# Shaping a minibinder against phosphopantetheine adenylyltransferase

A tyrosine stood out on one helix of the target, offering a broad aromatic surface near two methionines and a run of polar loops. The target was phosphopantetheine adenylyltransferase from Kocuria rhizophila, an enzyme of coenzyme A biosynthesis, and the binder had 86 residues.

Target sequence: MRRAICPGSFDPLHLGHCAVIRRATLLFDEVVVAVSTNPNKTHRFSEAQRIELVREVFADDPAVVVEPLESGLIADYAERRGAVALVKGLRNGADYDYELPMATMNRSLTGVETVFLPGEPSLLHVSSSLVMEVAALGGDVTSFVPPEVLRALEDE

Starting binder: SNDDAGFNKEDFVRNLPSYAAFTTDFVKKNPDATVDEYLDAMTGEFGPLTKKEKFLVANVFDFVRALLKKGDVSKDDFIDYVFKGP

In silico complex, binder last:
Amino acid sequence: MRRAICPGSFDPLHLGHCAVIRRATLLFDEVVVAVSTNPNKTHRFSEAQRIELVREVFADDPAVVVEPLESGLIADYAERRGAVALVKGLRNGADYDYELPMATMNRSLTGVETVFLPGEPSLLHVSSSLVMEVAALGGDVTSFVPPEVLRALEDE
Amino acid sequence: SNDDAGFNKEDFVRNLPSYAAFTTDFVKKNPDATVDEYLDAMTGEFGPLTKKEKFLVANVFDFVRALLKKGDVSKDDFIDYVFKGP
């Protein structure tokens, strides 16, 4: 059995994230979506809300497991979970510029590899920041987020 | 030589917040600095670094530079990524 970790804050989860997670299930037997929380930042949704939203969106896929990312080095977490890789989506060269040094550091720390998957072409401009900016201005984010997230944004 | 000679992972992890803060300030003040100039500055601030520590902090340097190019970076961005995920 080959397990991958897909780490992120998912604040909120958007369709770009979903595409990467779905494609990761084509390559690995189990994909652990590890939901991170940064106590030094303001999150739109609580950790519990973000975990529940990912679970709802992927309820139909038994290959997807959702859990909070444990504190400490992400490379150590991947080792404790018996993961063969971290999986990250890449939308553009700017993503690669900061993701490569992190992948390199994690390999040096524990030997864990990072697999990069190309972002879905129609979603390369979607980010959690964009979703929140458009929603804050009263704009329509229906094409950027799954219906579960759209409802959560409307309930705010 | 042994690339891991003298490296202590626990000490490195303990020092990461200080390394991230220094690196962020250095990059903002010296946007055109080379990695060698950065490593010299790190040695001046923290004393001699092992070969593996130099390799690891060079990746902190690259990460911070990449985020600054995107328009924002704080000393917490690197630490949050490493310990909590992106």

All structures and outcomes here were computed, and no affinity was measured. Each design was built on the current lead, initially the starting binder, and its mutations were kept only if it improved on that lead.

## K to G at position 9, V to S at position 13

In the binder's first helix, K9 formed a salt bridge with target D76, and V13 rested against target L73. Mutating both sharply lowered predicted affinity. The model found no reliable placement, possibly because a charge pair and a hydrophobic contact disappeared together.

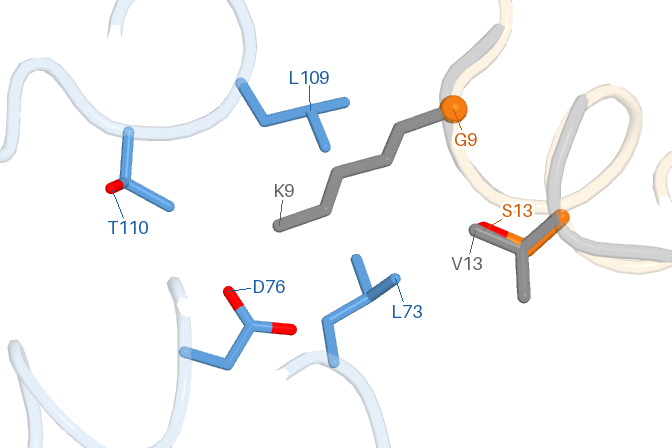
G9 and S13 overlaid on the earlier pose near target L73 and D76, with old side chains gray, new ones orange and target residues blue. Throughout, dashed lines are the polar contacts of just the one model drawn; a bond that most other predictions lack is treated as absent in the text.

## L to S at position 56, K to I at position 69

On the third helix, binder L56 lay against target M105 and L109, while K69 had no lasting target contact. This design was far less likely to bind, by the model, and its position was uncertain. Serine probably left the greasy patch uncovered, though I69 may also have contributed.

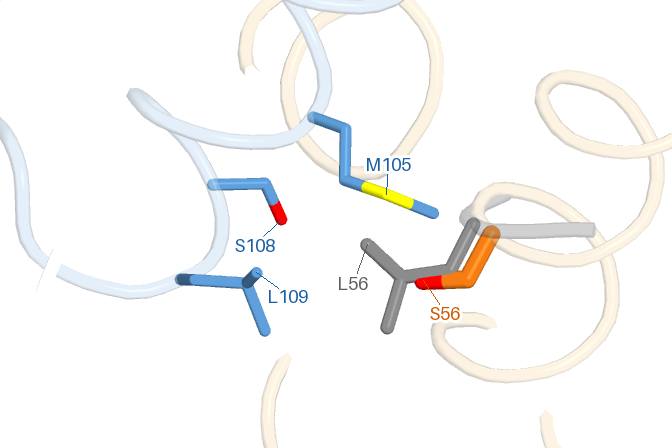
L to S at position 56, overlaid on the earlier pose beside target M105, S108 and L109.

## K to N at position 69

Binder K69, which had no persistent partner, was mutated alone. Predicted affinity decreased. N69 also lacked a partner, so the contacts did not explain the loss.

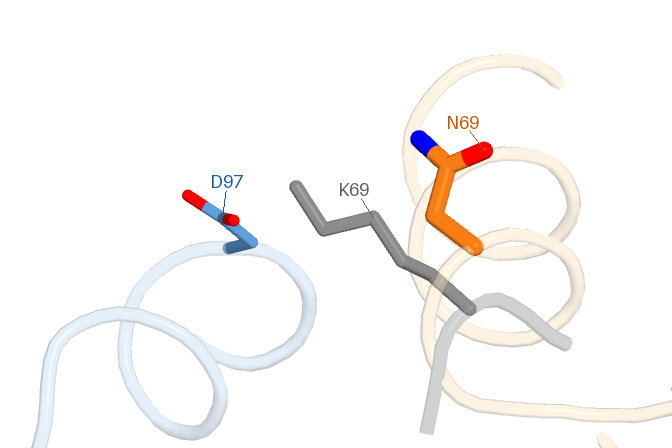
K to N at position 69, with target D97.

## N to Q at position 59, K to V at position 70

Binder N59 touched target P101 and T104. Binder K70 lay along target A94 and Y98, pairing with D95 near the like-charged R91. Predicted affinity held steady. The longer Q59 also reached target M105, while V70 lost the salt bridge and only grazed A94 and Y98. The effects may have been small or may have cancelled.

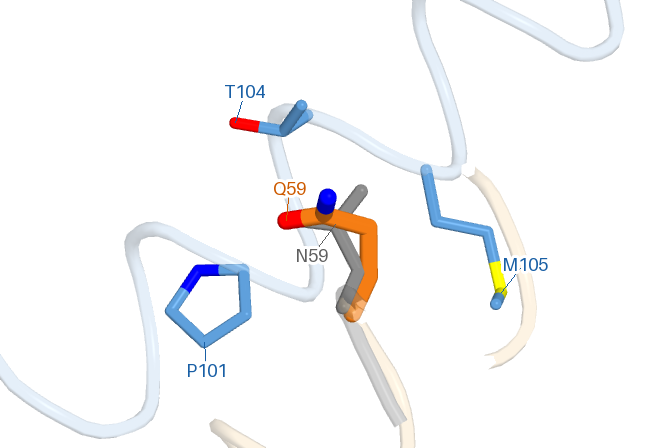
N to Q at position 59, with target P101, T104 and M105.

## N to Q at position 59, K to Y at position 84

Binder N59 met target P101 and T104, and K84, on the fourth helix, made a backbone hydrogen bond to target S36. The modelled interaction got stronger, and this design became the current lead.

Q59 again reached target M105. Y84 kept the hydrogen bond and added contacts with target N38 and P39. Aromatic rings sit well against proline, making tyrosine a plausible contributor, but neither mutation was tested alone.

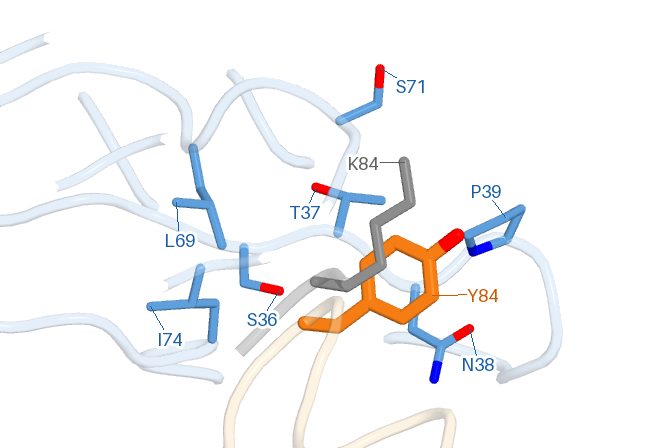
K to Y at position 84, beside the target loop from S36 to P39.

## K to M at position 70

Binder K70 touched target A94 and Y98 and sat between the charges of D95 and R91. With methionine, predicted affinity was essentially unchanged. M70 kept the nonpolar contacts, and losing the attraction to D95 may have been offset by escaping repulsion from R91.

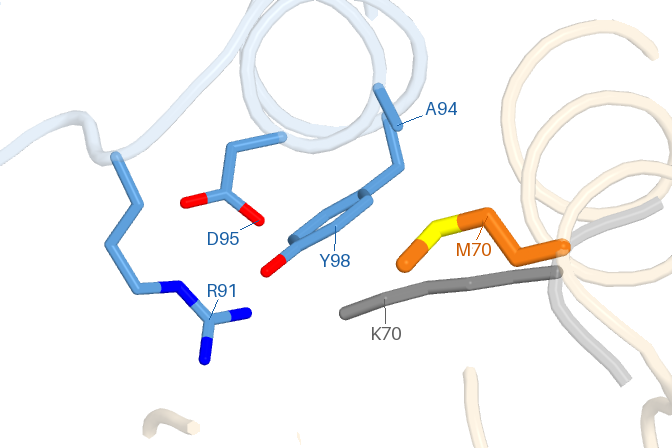
K to M at position 70, with target R91, A94, D95 and Y98.

## F to K at position 83

Binder F83 covered target G72 and L73. Lysine left the modelled interaction about as strong as before. K83 only brushed target L69 and G72 to I74, which suggested that the ring had been dispensable.

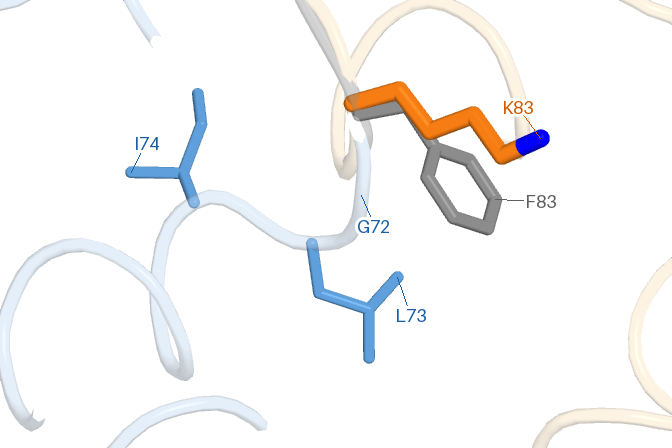
F to K at position 83, with target G72, L73 and I74.

## T to V at position 50, Y to N at position 84

Binder T50 sat in a loop without a regular target partner, while Y84 engaged target S36, N38 and P39. The pair was predicted to weaken binding greatly, and no dependable complex emerged. Asparagine may have been too small to replace the ring, or valine may have disturbed the binder's loop.

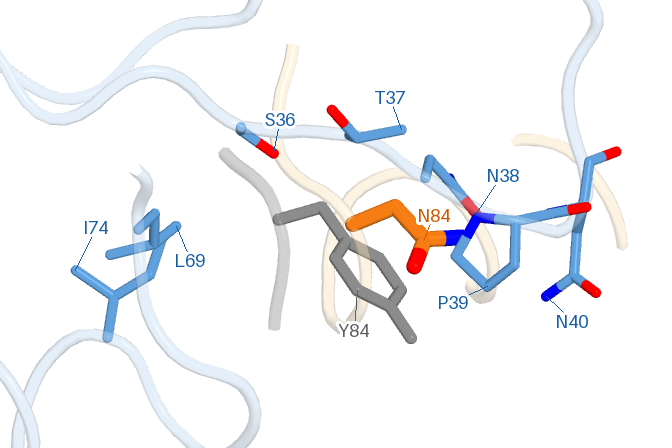
Y to N at position 84, overlaid on the earlier pose near target S36 to N40.

## F to E at position 78, Y to Q at position 84

Binder F78 nestled against target M102 and M105, and Y84 lay along the target's S36 loop. Predicted affinity was much lower. The binder shifted, E78 merely skimmed target G8 and S9, and Q84 had no stable partner. A carboxylate suits a methionine patch poorly, although either mutation could have driven the shift.

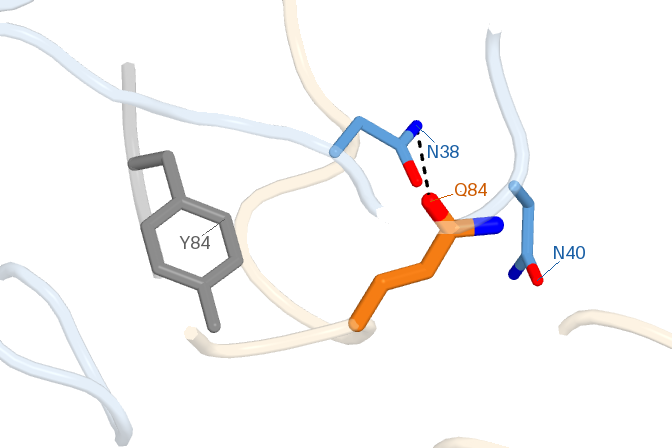
Y to Q at position 84 near target N38 and N40, with the old binder overlaid on the new pose.

## L to M at position 56, Y to L at position 84

Binder L56 contacted target M105 and L109, and Y84 contacted target S36, N38 and P39. The modelled interaction got weaker. M56 kept its partners and added target S108, whereas L84 lost P39. The missing ring was a plausible but unproven cause.

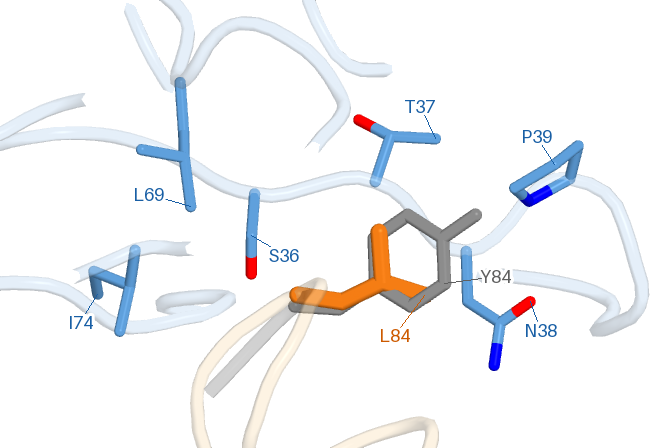
Y to L at position 84, with target S36 to P39.

## V to A at position 82

Binder V82 touched target L73 and M102 and shared a backbone hydrogen bond with target I74. Predicted affinity increased, making this design the current lead.

A82 gave up L73 but retained M102 and the hydrogen bond. Elsewhere, binder Y84 gained target T37 and binder P86 gained target G8, while binder Y81 lost target K88. The smaller, helix-favoring alanine may have let this end of the binder settle more comfortably.

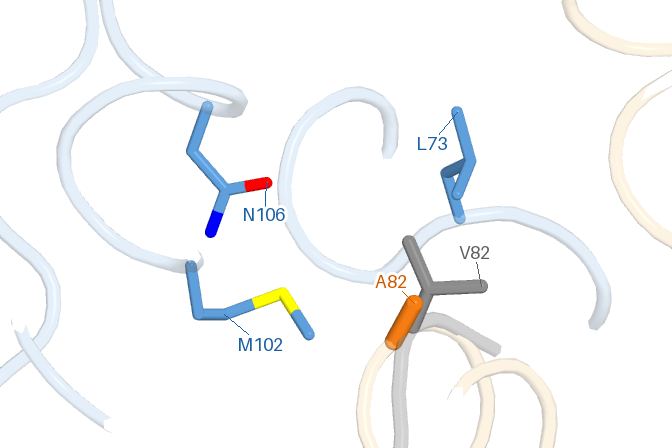
V to A at position 82, with target L73, M102 and N106.

## A to V at position 82, Y to Q at position 84

Binder A82 met target I74 and M102, and Y84 spanned target S36 to P39. By the model, this design was less likely to bind. V82 added target M105, while Q84 left N38 and P39 for target L69 to G72, staying near S36 and T37. Restoring valine undid the previous gain, so glutamine's share was unclear.

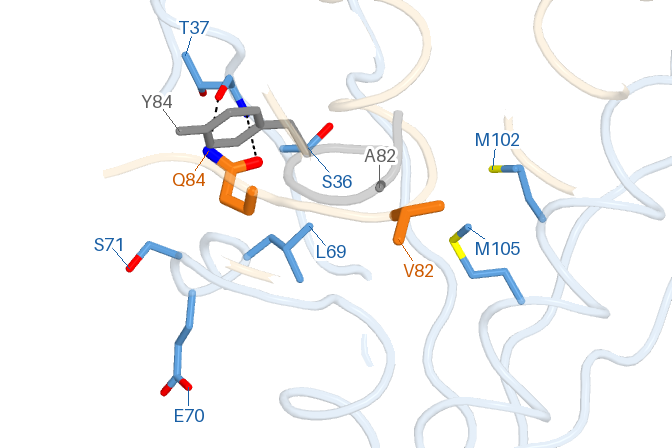
V82 and Q84 near target S36, T37, L69 to S71, M102 and M105, with the old binder overlaid on the new pose.

## K to D at position 9

Binder K9 formed the salt bridge with target D76. Reversing its charge caused a large decrease in predicted affinity and left no trustworthy placement. Aspartate would repel D76, and since the earlier glycine design also lost its placement, the missing attraction probably mattered too.

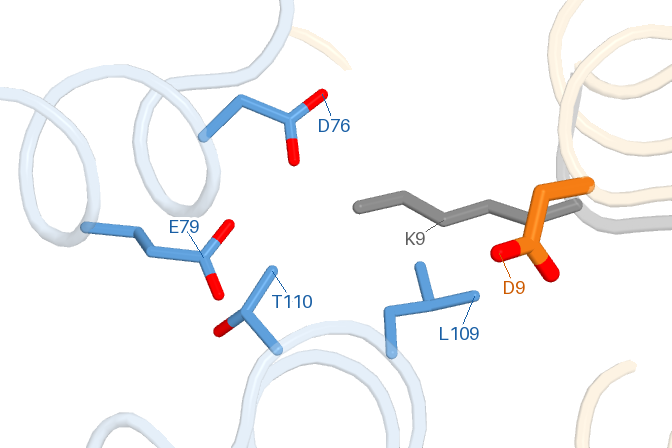
K to D at position 9, overlaid on the earlier pose near target D76 and E79.

## F to Q at position 55

Binder F55 leaned on target T104 and S108. Glutamine made no appreciable difference to predicted affinity. Q55 kept no regular contact, suggesting that the ring had gained little from these small polar residues.

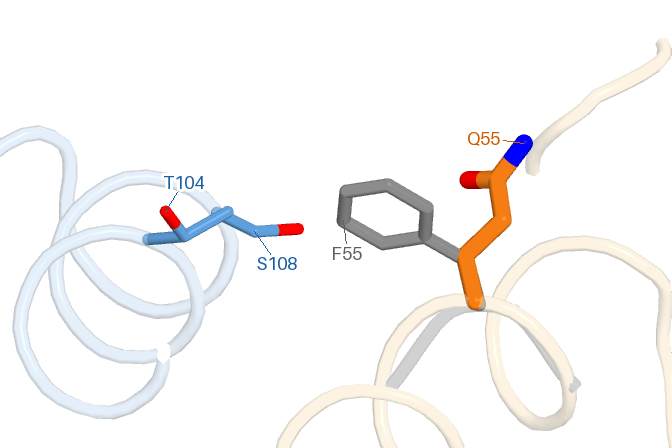
F to Q at position 55, with target T104 and S108.

## F to I at position 78

Binder F78 rested against target M102 and M105. This mutation was predicted to weaken binding severely. I78 reached neither methionine consistently, and binder A82 also lost M102. Hydrophobicity alone was apparently insufficient, and the ring's reach and flat face probably mattered.

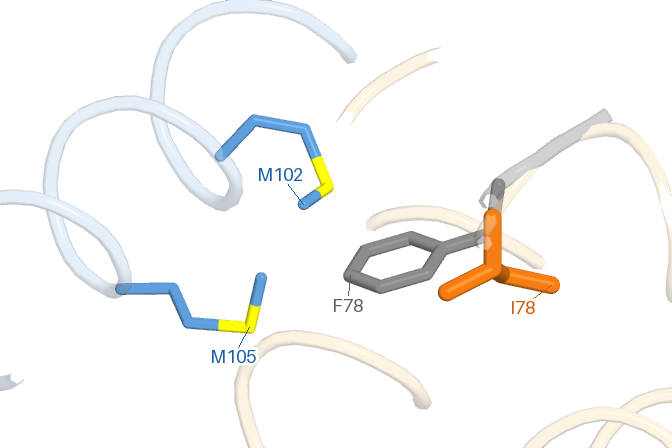
F to I at position 78, with target M102 and M105.

## L to Y at position 56, L to M at position 67

Binder L56 adjoined target M105 and L109, and L67 touched target Y98. Predicted affinity was lower. M67 kept its contact, and Y56 added hydrogen bonds to target S108, but binder K52 lost its bond to S108 and binder Y81 lost target E99. The bulkier tyrosine may have crowded the interface, though it was not tested alone.

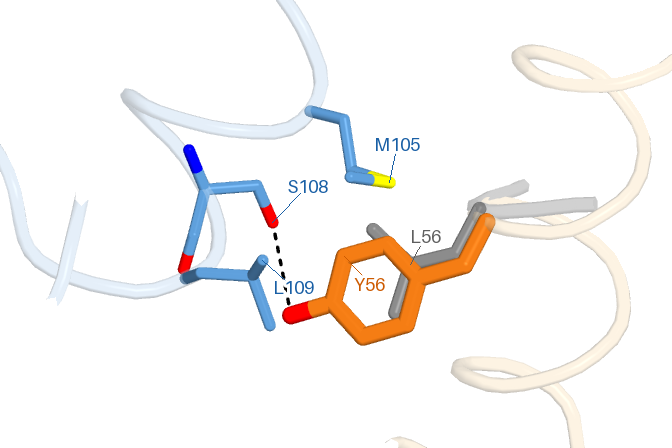
L to Y at position 56, with target M105, S108 and L109.

## L to M at position 16, K to R at position 70

Binder L16 only just reached target L73 and M105, while K70 met target A94, D95 and Y98. Predicted affinity stayed level. M16 made fuller contact, to no evident benefit, and R70 reproduced lysine's interactions, including its closeness to target R91.

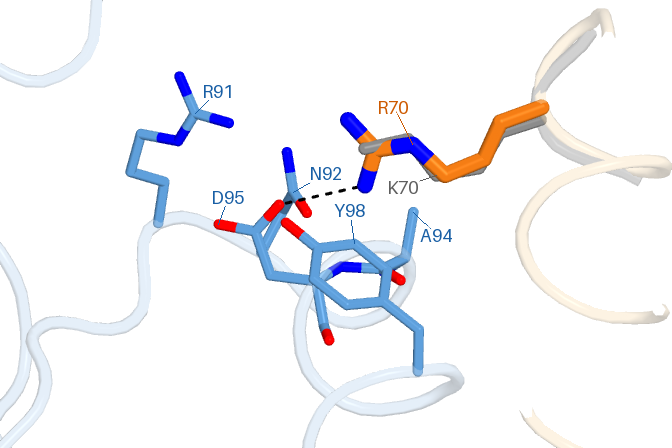
K to R at position 70, with target R91, A94, D95 and Y98.

## What the target wanted

The best design carried N to Q at position 59, V to A at position 82 and K to Y at position 84. Its interface was modelled with confidence, and it was predicted to bind far more strongly than the starting binder.

Final binder: SNDDAGFNKEDFVRNLPSYAAFTTDFVKKNPDATVDEYLDAMTGEFGPLTKKEKFLVAQVFDFVRALLKKGDVSKDDFIDYAFYGP

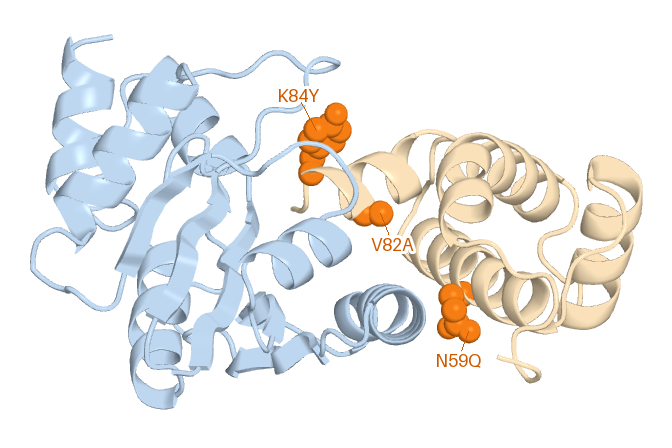
The final complex, with the target pale blue, the binder pale orange and mutated side chains as orange spheres.

The predictions most clearly favored a positive binder K9 facing target D76, an aromatic F78 against target M102 and M105, and a small A82 beside the backbone bond to target I74. Paired mutations gave softer support for Y84 along the target's S36 to P39 loop and for L56 against target M105 and L109. Binder F63 and Y81 also lay against target Y98 and M102, but were never varied.

Binder positions 55, 70 and 83 tolerated the replacements tried. The predictions argued against an acid at position 9, isoleucine at 78 and asparagine at 69, and, less firmly, against giving up the tyrosine at 84 or the leucine at 56.